# Reshaping a minibinder against TonB

An aspartate stands at the start of a helix in TonB from Hyphomonadaceae, between a proline-glycine-valine loop and a run of alanines. Around it lies our site, flanked by a strand on one side and an arginine-rich helix on the other.

Target: MKLKFALSAAALSVASVFGGAAPALAEAKVVKQVAPEYPRGAERRELEGSVSLSFDVNDAGKVENVAVTDASIPGVFDAAAIKALSQWKFESGSPDAGINVTINFQL

Starting minibinder, 90 residues: NSNIFLSGLSKEERKERLKRIRRIFREKVEYMKDYYNEALSKTGKLEKESERLLKKLEKAAKKPIGKEYLKNMGIAYELKKRLDDALDAQ

This is the structural model for those sequences.
């Protein structure tokens, strides 16, 4: 009974670096990750940065309630990060809330 | 509280997260104002829809974060796309 809390109760911070992200061994059970599209204006200007987001996972494993909680350059990468994260899928049957992720944008 | 961004958080965690989300959103609106003005300066003329979208964002920035958050982020995305397109057409 007591051993179950370690697998289902962890609100894990997940840092994703596209092009080099390590497996999230202690992270939520992501089934599908979608890489963000690099914004045209940022690519043209050779801008790099990061976006931190919070979100929930429902019982079907779908991402809900995405919000931007921090950004190194406000307004530049957040739309791309939201679009990508909204397409992620998690394992069904393990809903969770207040999950945090940081997405890095590097050229 | 019916703010879905905060489900599963303690009362203090909810307060701090809402404060951070609001701050970042307001900074995004300031960025969009600056980008709009830059695009207008370089092109000399922008679509009326771009001005309308910016005004919607400015109005939203005066309100607490709520159910409209993702709608407003979508408005910002649409404005950015129109400004990018206008600058690309130069």
């Amino acid at each position: 009974m007591k051993l179950k809390f370690a697998l289902s109760a962890a609100a894990l911070s997940v840092a994703s670096v596209f092009g080099g992200a390590a497996p999230a061994l202690a992270e939520a059970k992501v089934v599908k990750q979608v890489a963000p599209e690099y914004p045209r204006g940022a690519e043209r200007r050779e801008l790099e940065g990061s976006v931190s987001l919070s979100f929930d996972v429902n019982d079907a494993g779908k991402v809900e309630n995405v919000a931007v909680t921090d950004a190194s350059i406000p307004g530049v990468f957040d739309a791309a990060a939201i679009k990508a994260l909204s397409q992620w899928k998690f394992e069904s049957g393990s809903p969770d809330a207040g999950i945090n992720v940081t997405i890095n944008f590097q050229l | 509280n019916s703010n879905i961004f905060l489900s599963g958080l303690s009362k203090e965690e909810r307060k701090e997260r809402l404060k951070r989300i609001r701050r970042i959103f307001r900074e995004k609106v300031e960025y969009m104002k600056d980008y709009y003005n830059e695009a207008l300066s370089k092109t000399g003329k922008l679509e009326k829809e771009s001005e309308r979208l910016l005004k919607k964002l400015e109005k939203a920035a005066k309100k607490p974060i709520g159910k409209e958050y993702l709608k407003n982020m979508g408005i910002a995305y649409e404005l950015k796309k129109r400004l990018d397109d206008a600058l690309d057409a130069q």

The structures and binding effects here are plausible, but all are computed rather than measured. Each step makes substitutions in the parent, the best design so far.

## Step 1: Y31M and D88E

Against TonB, the Y31M/D88E variant is predicted to be a worse binder than the parent. The substitutions lie in binder helices 1 and 3, but neither design docks convincingly, so there are no contacts to interpret. The starting design stays.

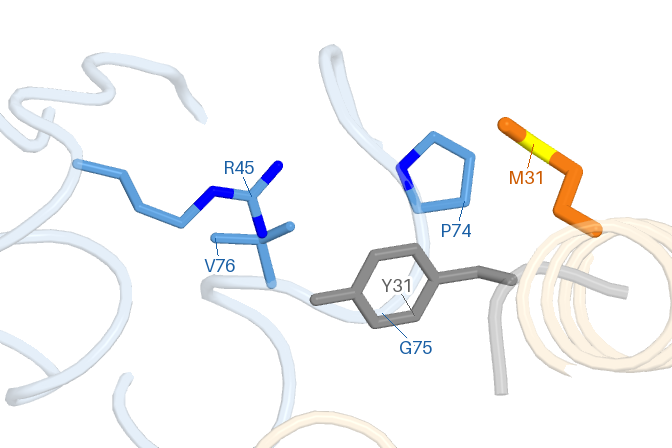
Y31M near target R45 and P74–V76, with the old side chain gray, the new one orange and target residues blue. Here and below, any dashes link polar atoms that lie close in one sampled model; a bond that most other predictions lack is treated as absent in the text.

## Step 2: K28S and A76K

The K28S/A76K variant is expected to bind far more tightly than the parent. A defined pose appears: K76 on binder helix 3 forms a salt bridge with the target's aspartate, D78, while S28 on helix 1 grazes target P74, G75 and D78. Charge pairing, reduced bulk or both could be responsible. Both substitutions carry forward.

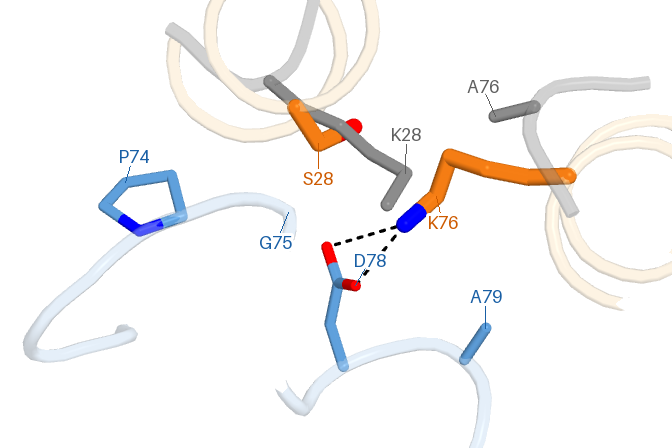
K28S and A76K beside target P74, G75, D78 and A79.

## Step 3: R20T and S28E

Put R20T and S28E into the binder, and predicted affinity falls sharply. Binder T20 rests on target T69, as the arginine did. Binder E28 presses against target P74, G75 and D78, bringing carboxylates together. That repulsion probably outweighs a new hydrogen bond from binder Y77 to target K83. The parent stands.

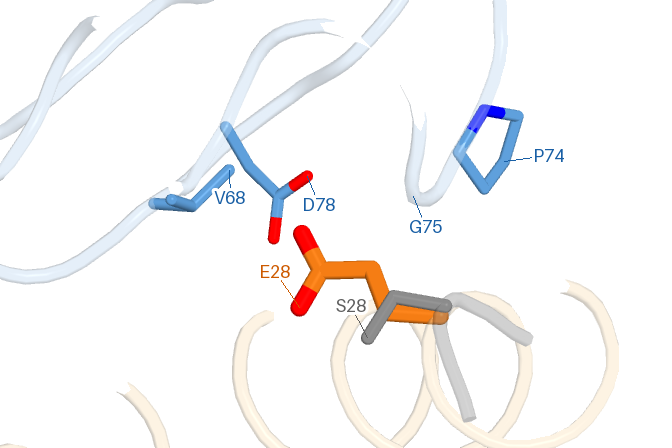
S28E beside target P74, G75 and D78.

## Step 4: F5I and S7L

The F5I/S7L variant is modelled as about as good a binder as the parent. In the binder's N-terminal loop, position 5 trades target A67 for F55, D56 and N65, while position 7 still only brushes target A97. The exchange seems even, and neither substitution is kept.

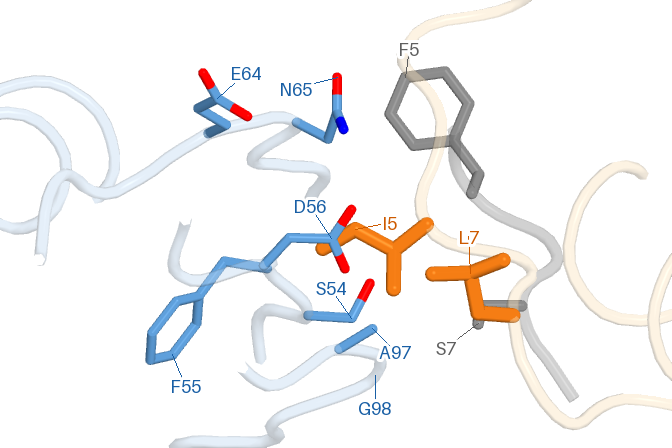
F5I and S7L near target F55, D56, N65 and A97.

## Step 5: F5G and E58L

The F5G/E58L variant is predicted to bind more tightly than the parent. Binder position 5 gives up packing on target A67 for a main-chain hydrogen bond with the backbone of target N65; glycine perhaps lets the loop approach more closely. Binder I4 now covers A67, and binder S7 and S28 hydrogen-bond to target D56 and D78, respectively. L58 on binder helix 2 makes no lasting contact, though it could act indirectly. This becomes the parent.

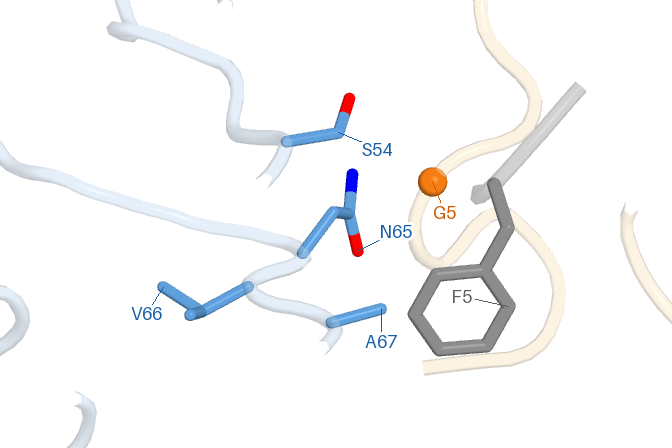
F5G alongside target N65, V66 and A67.

## Step 6: I21Q and K76G

With I21Q and K76G in the binder, computed affinity falls. Q21 on binder helix 1 still meets target A67, but G76 loses the salt bridge to target D78 and the hydrogen bond to the G75 backbone. The binder's N-terminal loop also sheds hydrogen bonds. Losing the lysine is the likelier cause, and both substitutions are dropped.

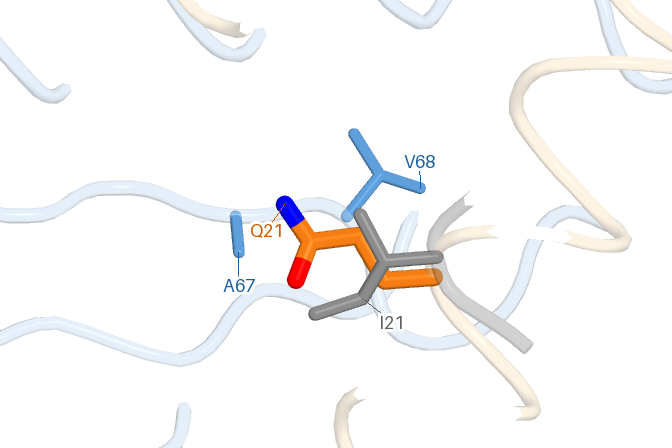
I21Q beside target A67 and V68.

## Step 7: M73F and Y77D

For this target, the M73F/Y77D variant is predicted to be a far worse binder. In the parent's helix 3, M73 lies against target D78, A79 and I82, while Y77 covers target A79, A80 and K83 and hydrogen-bonds to E37. The variant has no reliable pose. A rigid ring may fit poorly where methionine flexes, and aspartate seems ill suited to an alanine patch. The parent stays.

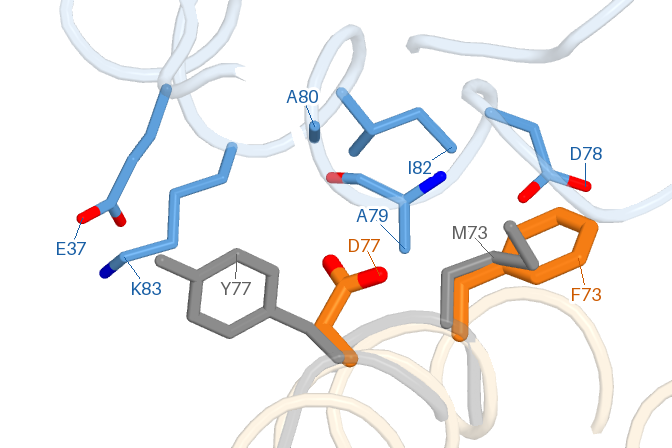
M73F and Y77D laid onto the parent's pose, near target E37, D78–A80, I82 and K83.

## Step 8: S28N and Y31F

The S28N/Y31F variant is expected to bind less tightly than the parent. Binder N28 still hydrogen-bonds to target D78, and F31 keeps the tyrosine's packing on target G75 and V76. However, the asparagine now presses on G75 and D78 while binder M73 leaves D78, suggesting crowding. Neither substitution is kept.

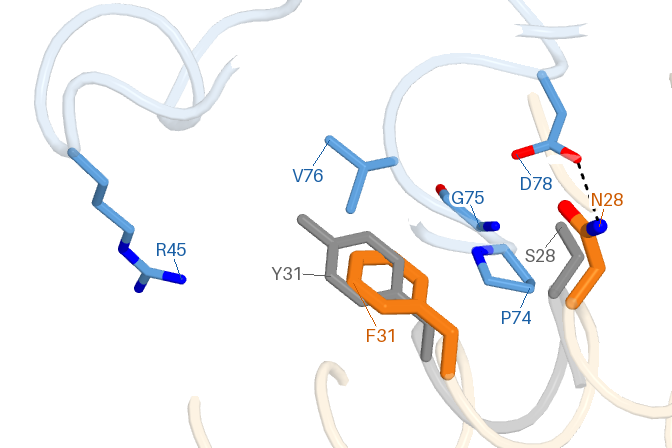
S28N and Y31F around target P74–V76 and D78.

## Step 9: I4M and D85N

When you introduce I4M and D85N, predicted affinity drops. Binder M4 stays on target A67 and adds a backbone hydrogen bond to S54. On binder helix 3, N85 reduces a salt bridge with target R40 to a neutral hydrogen bond, plausibly a cost on this basic surface. Either substitution could contribute, and the parent remains.

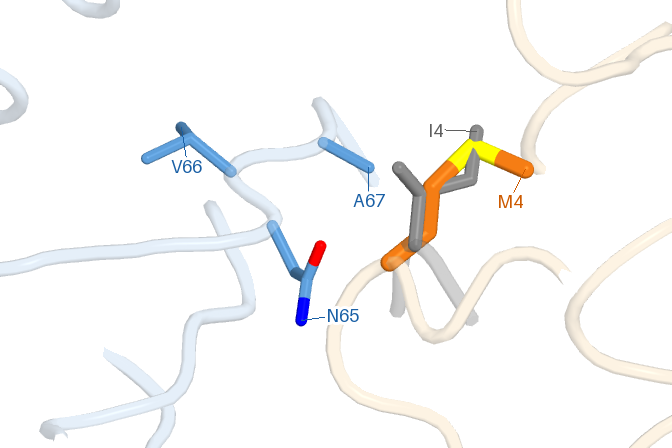
I4M beside target N65, V66 and A67.

## Step 10: I4M and Y69N

The I4M/Y69N variant is modelled as a far worse binder than the parent. Binder M4 behaves as before. Y69 on binder helix 3 lies on target A67 and hydrogen-bonds to the V68 backbone; N69 instead bonds to the backbone of target V66. The steeper fall than in step 9 suggests the ring matters. The pair is discarded.

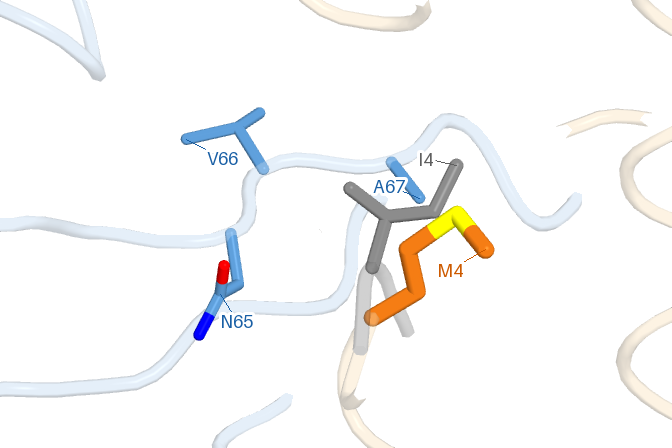
I4M with target N65–A67.

## Step 11: R20T and K80Q

The R20T/K80Q variant is expected to bind more tightly than the parent. Binder T20 only skims target T69. Binder Q80 keeps the lysine's hydrogen bond to the target backbone at V76 but not G75, and binder D84 swaps a salt bridge with target R44 for a bond to the G41 backbone. Shedding positive charge near the target's arginines may help, though the contacts leave the cause open. Both substitutions carry forward, and R20T's presence here points to S28E as the problem in step 3.

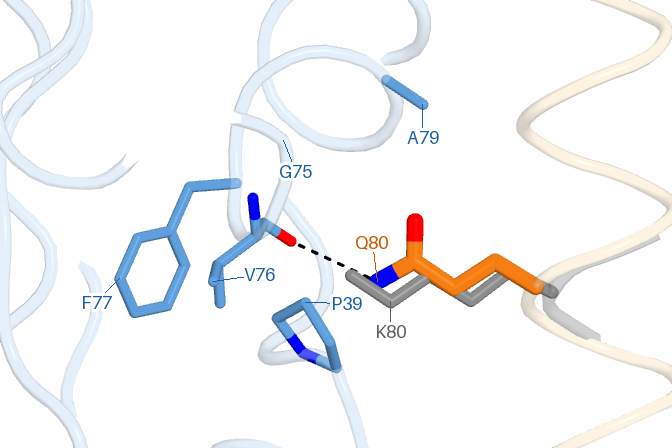
K80Q near target P39, G75 and V76.

## Step 12: E27S and L87K

Add E27S and L87K, and predicted affinity roughly holds. Binder position 27 grazes target P74 either way. Binder L87 scarcely reaches target R44, while K87 brings like charge near R44 and R45, perhaps tolerated because a lysine at the rim can stay solvated. The parent is unchanged.

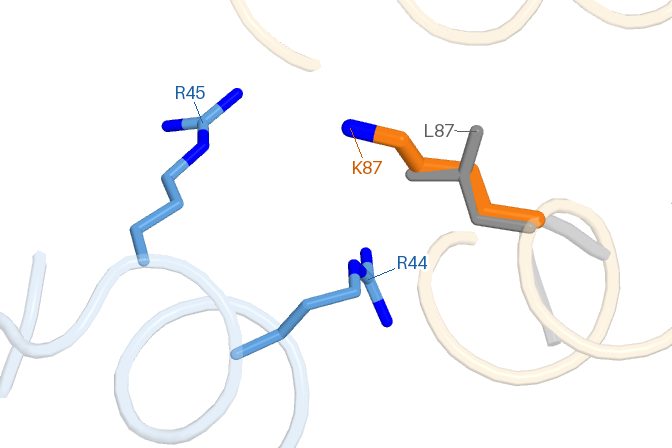
L87K facing target R44 and R45.

## Step 13: Y35L and Y69L

Against TonB, the Y35L/Y69L variant is predicted to be a far worse binder. Position 35 on binder helix 1 has only glancing contact before and after. Binder L69 still sits on target A67 but cannot hydrogen-bond to V68, and binder S7 leaves target D56 and A97. Hydrophobic bulk alone seems a poor replacement for Y69. Neither substitution is kept.

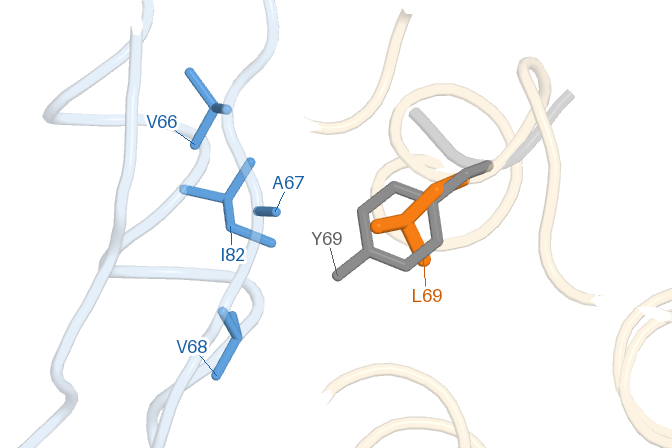
Y69L among target V66–V68 and I82.

## Step 14: Y31A and Y77F

The Y31A/Y77F variant is expected to bind about as well as the parent. Binder A31 keeps target P74 but gives up G75 and V76. Binder F77 loses the hydrogen bond to target E37 yet still covers A79, A80 and K83, so the ring appears to matter more than its hydroxyl. The parent stays.

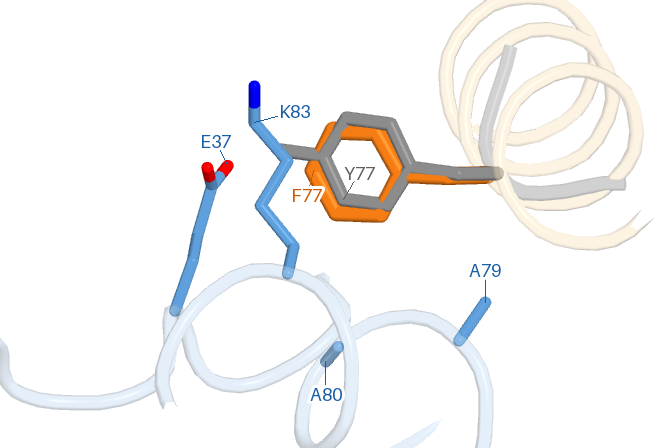
Y77F beside target E37, A79, A80 and K83.

## Step 15: I24V and Y69H

With I24V and Y69H in place, computed affinity is about level. V24 on binder helix 1 retains target V68 but loses T69 and D70. Binder H69 merely brushes target V66, without the A67 packing or the V68 hydrogen bond. Histidine is aromatic, unlike asparagine and leucine, which may matter, but the contacts do not explain this tolerance. The parent is retained.

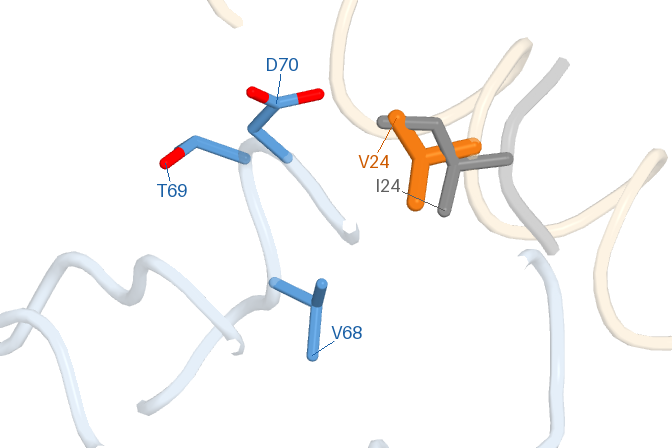
I24V opposite target V68, T69 and D70.

## Step 16: I21V and L70F

The I21V/L70F variant is modelled as roughly the parent's equal in binding. Binder V21 still reaches target A67, while position 70 on helix 3 moves from target V66 to I82 and S86. One packing arrangement apparently replaces another, and neither substitution carries forward.

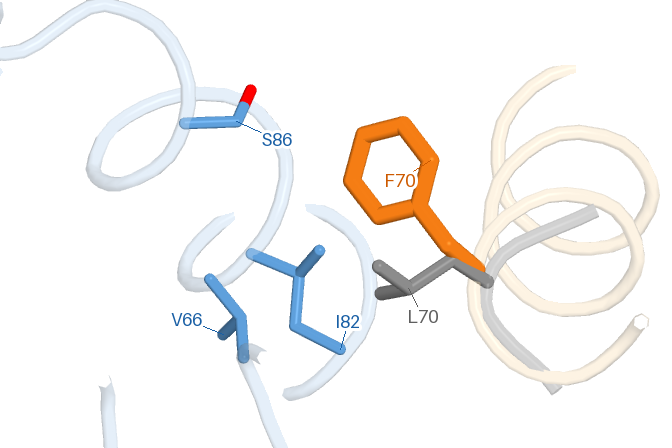
L70F among target V66, I82 and S86.

## Step 17: S7D and R17T

The S7D/R17T variant is predicted to bind about as tightly as the parent. Binder D7 replaces a hydrogen bond to target D56 with a close like charge, and T17 on helix 1 lets go of target T69. These contacts may be dispensable, or their loss offset as binder K81 ceases to sit near target R40. The parent stands.

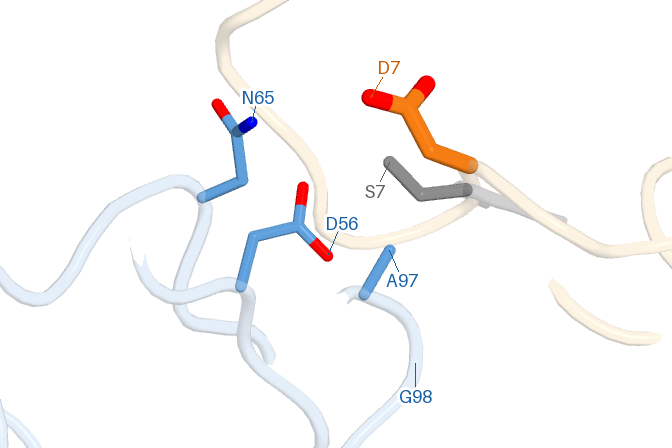
S7D near target D56 and A97.

## Step 18: Y77S and Q80N

When you put Y77S and Q80N into the binder, predicted affinity falls. Binder S77 only grazes target A79, leaving the tyrosine's patch uncovered, and N80 loses the hydrogen bond to the backbone of target V76. Both side chains look too short, and both are dropped.

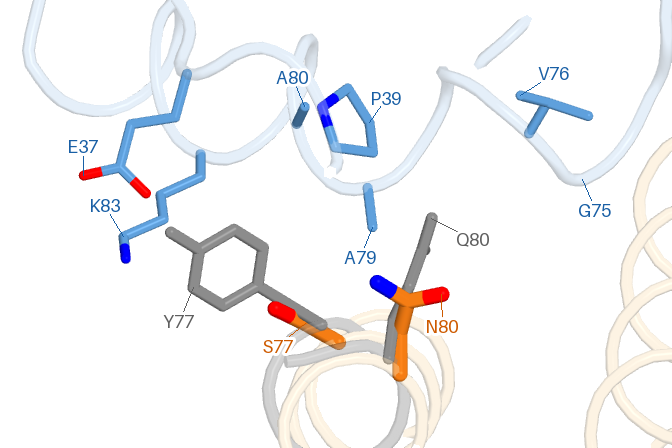
Y77S and Q80N near target E37, V76, A79, A80 and K83.

## What this target wants

The best design comes from step 11. It carries F5G, R20T, K28S, E58L, A76K and K80Q, and is predicted to bind far better than the start.

Final sequence: NSNIGLSGLSKEERKERLKTIRRIFRESVEYMKDYYNEALSKTGKLEKESERLLKKLLKAAKKPIGKEYLKNMGIKYELQKRLDDALDAQ

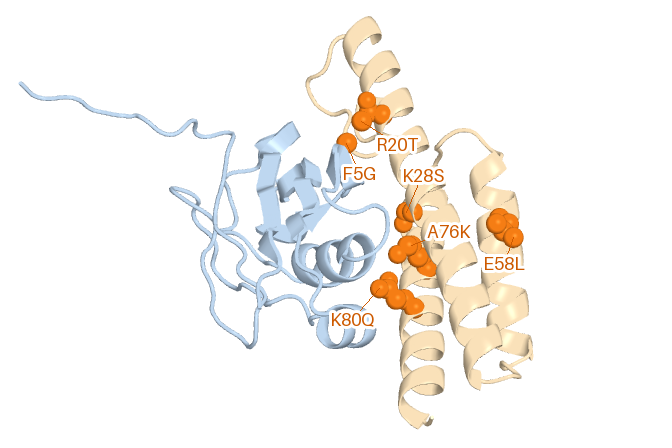
The final complex, with the target pale blue, the binder pale orange and side chains that differ from the start as orange spheres.

The predictions favor a binder organized around target D78, with lysine at binder position 76 for the salt bridge and a small serine at 28. Along binder helix 3, they favor methionine at 73 and an aromatic ring at 77 over the target's alanine-rich helix, tyrosine or histidine at 69, glutamine at 80 reaching the target backbone, and an acid at 85 facing target R40. In the binder's loop, isoleucine at 4 and glycine at 5 suit the edge of the target's strand. Because substitutions come in pairs, these assignments remain inferences.

Binder positions 7, 17, 24, 27, 70 and 87 appear more forgiving. The predictions disfavor acid or extra bulk at 28, removing the lysine at 76, asparagine or leucine at 69, and short polar side chains at 77.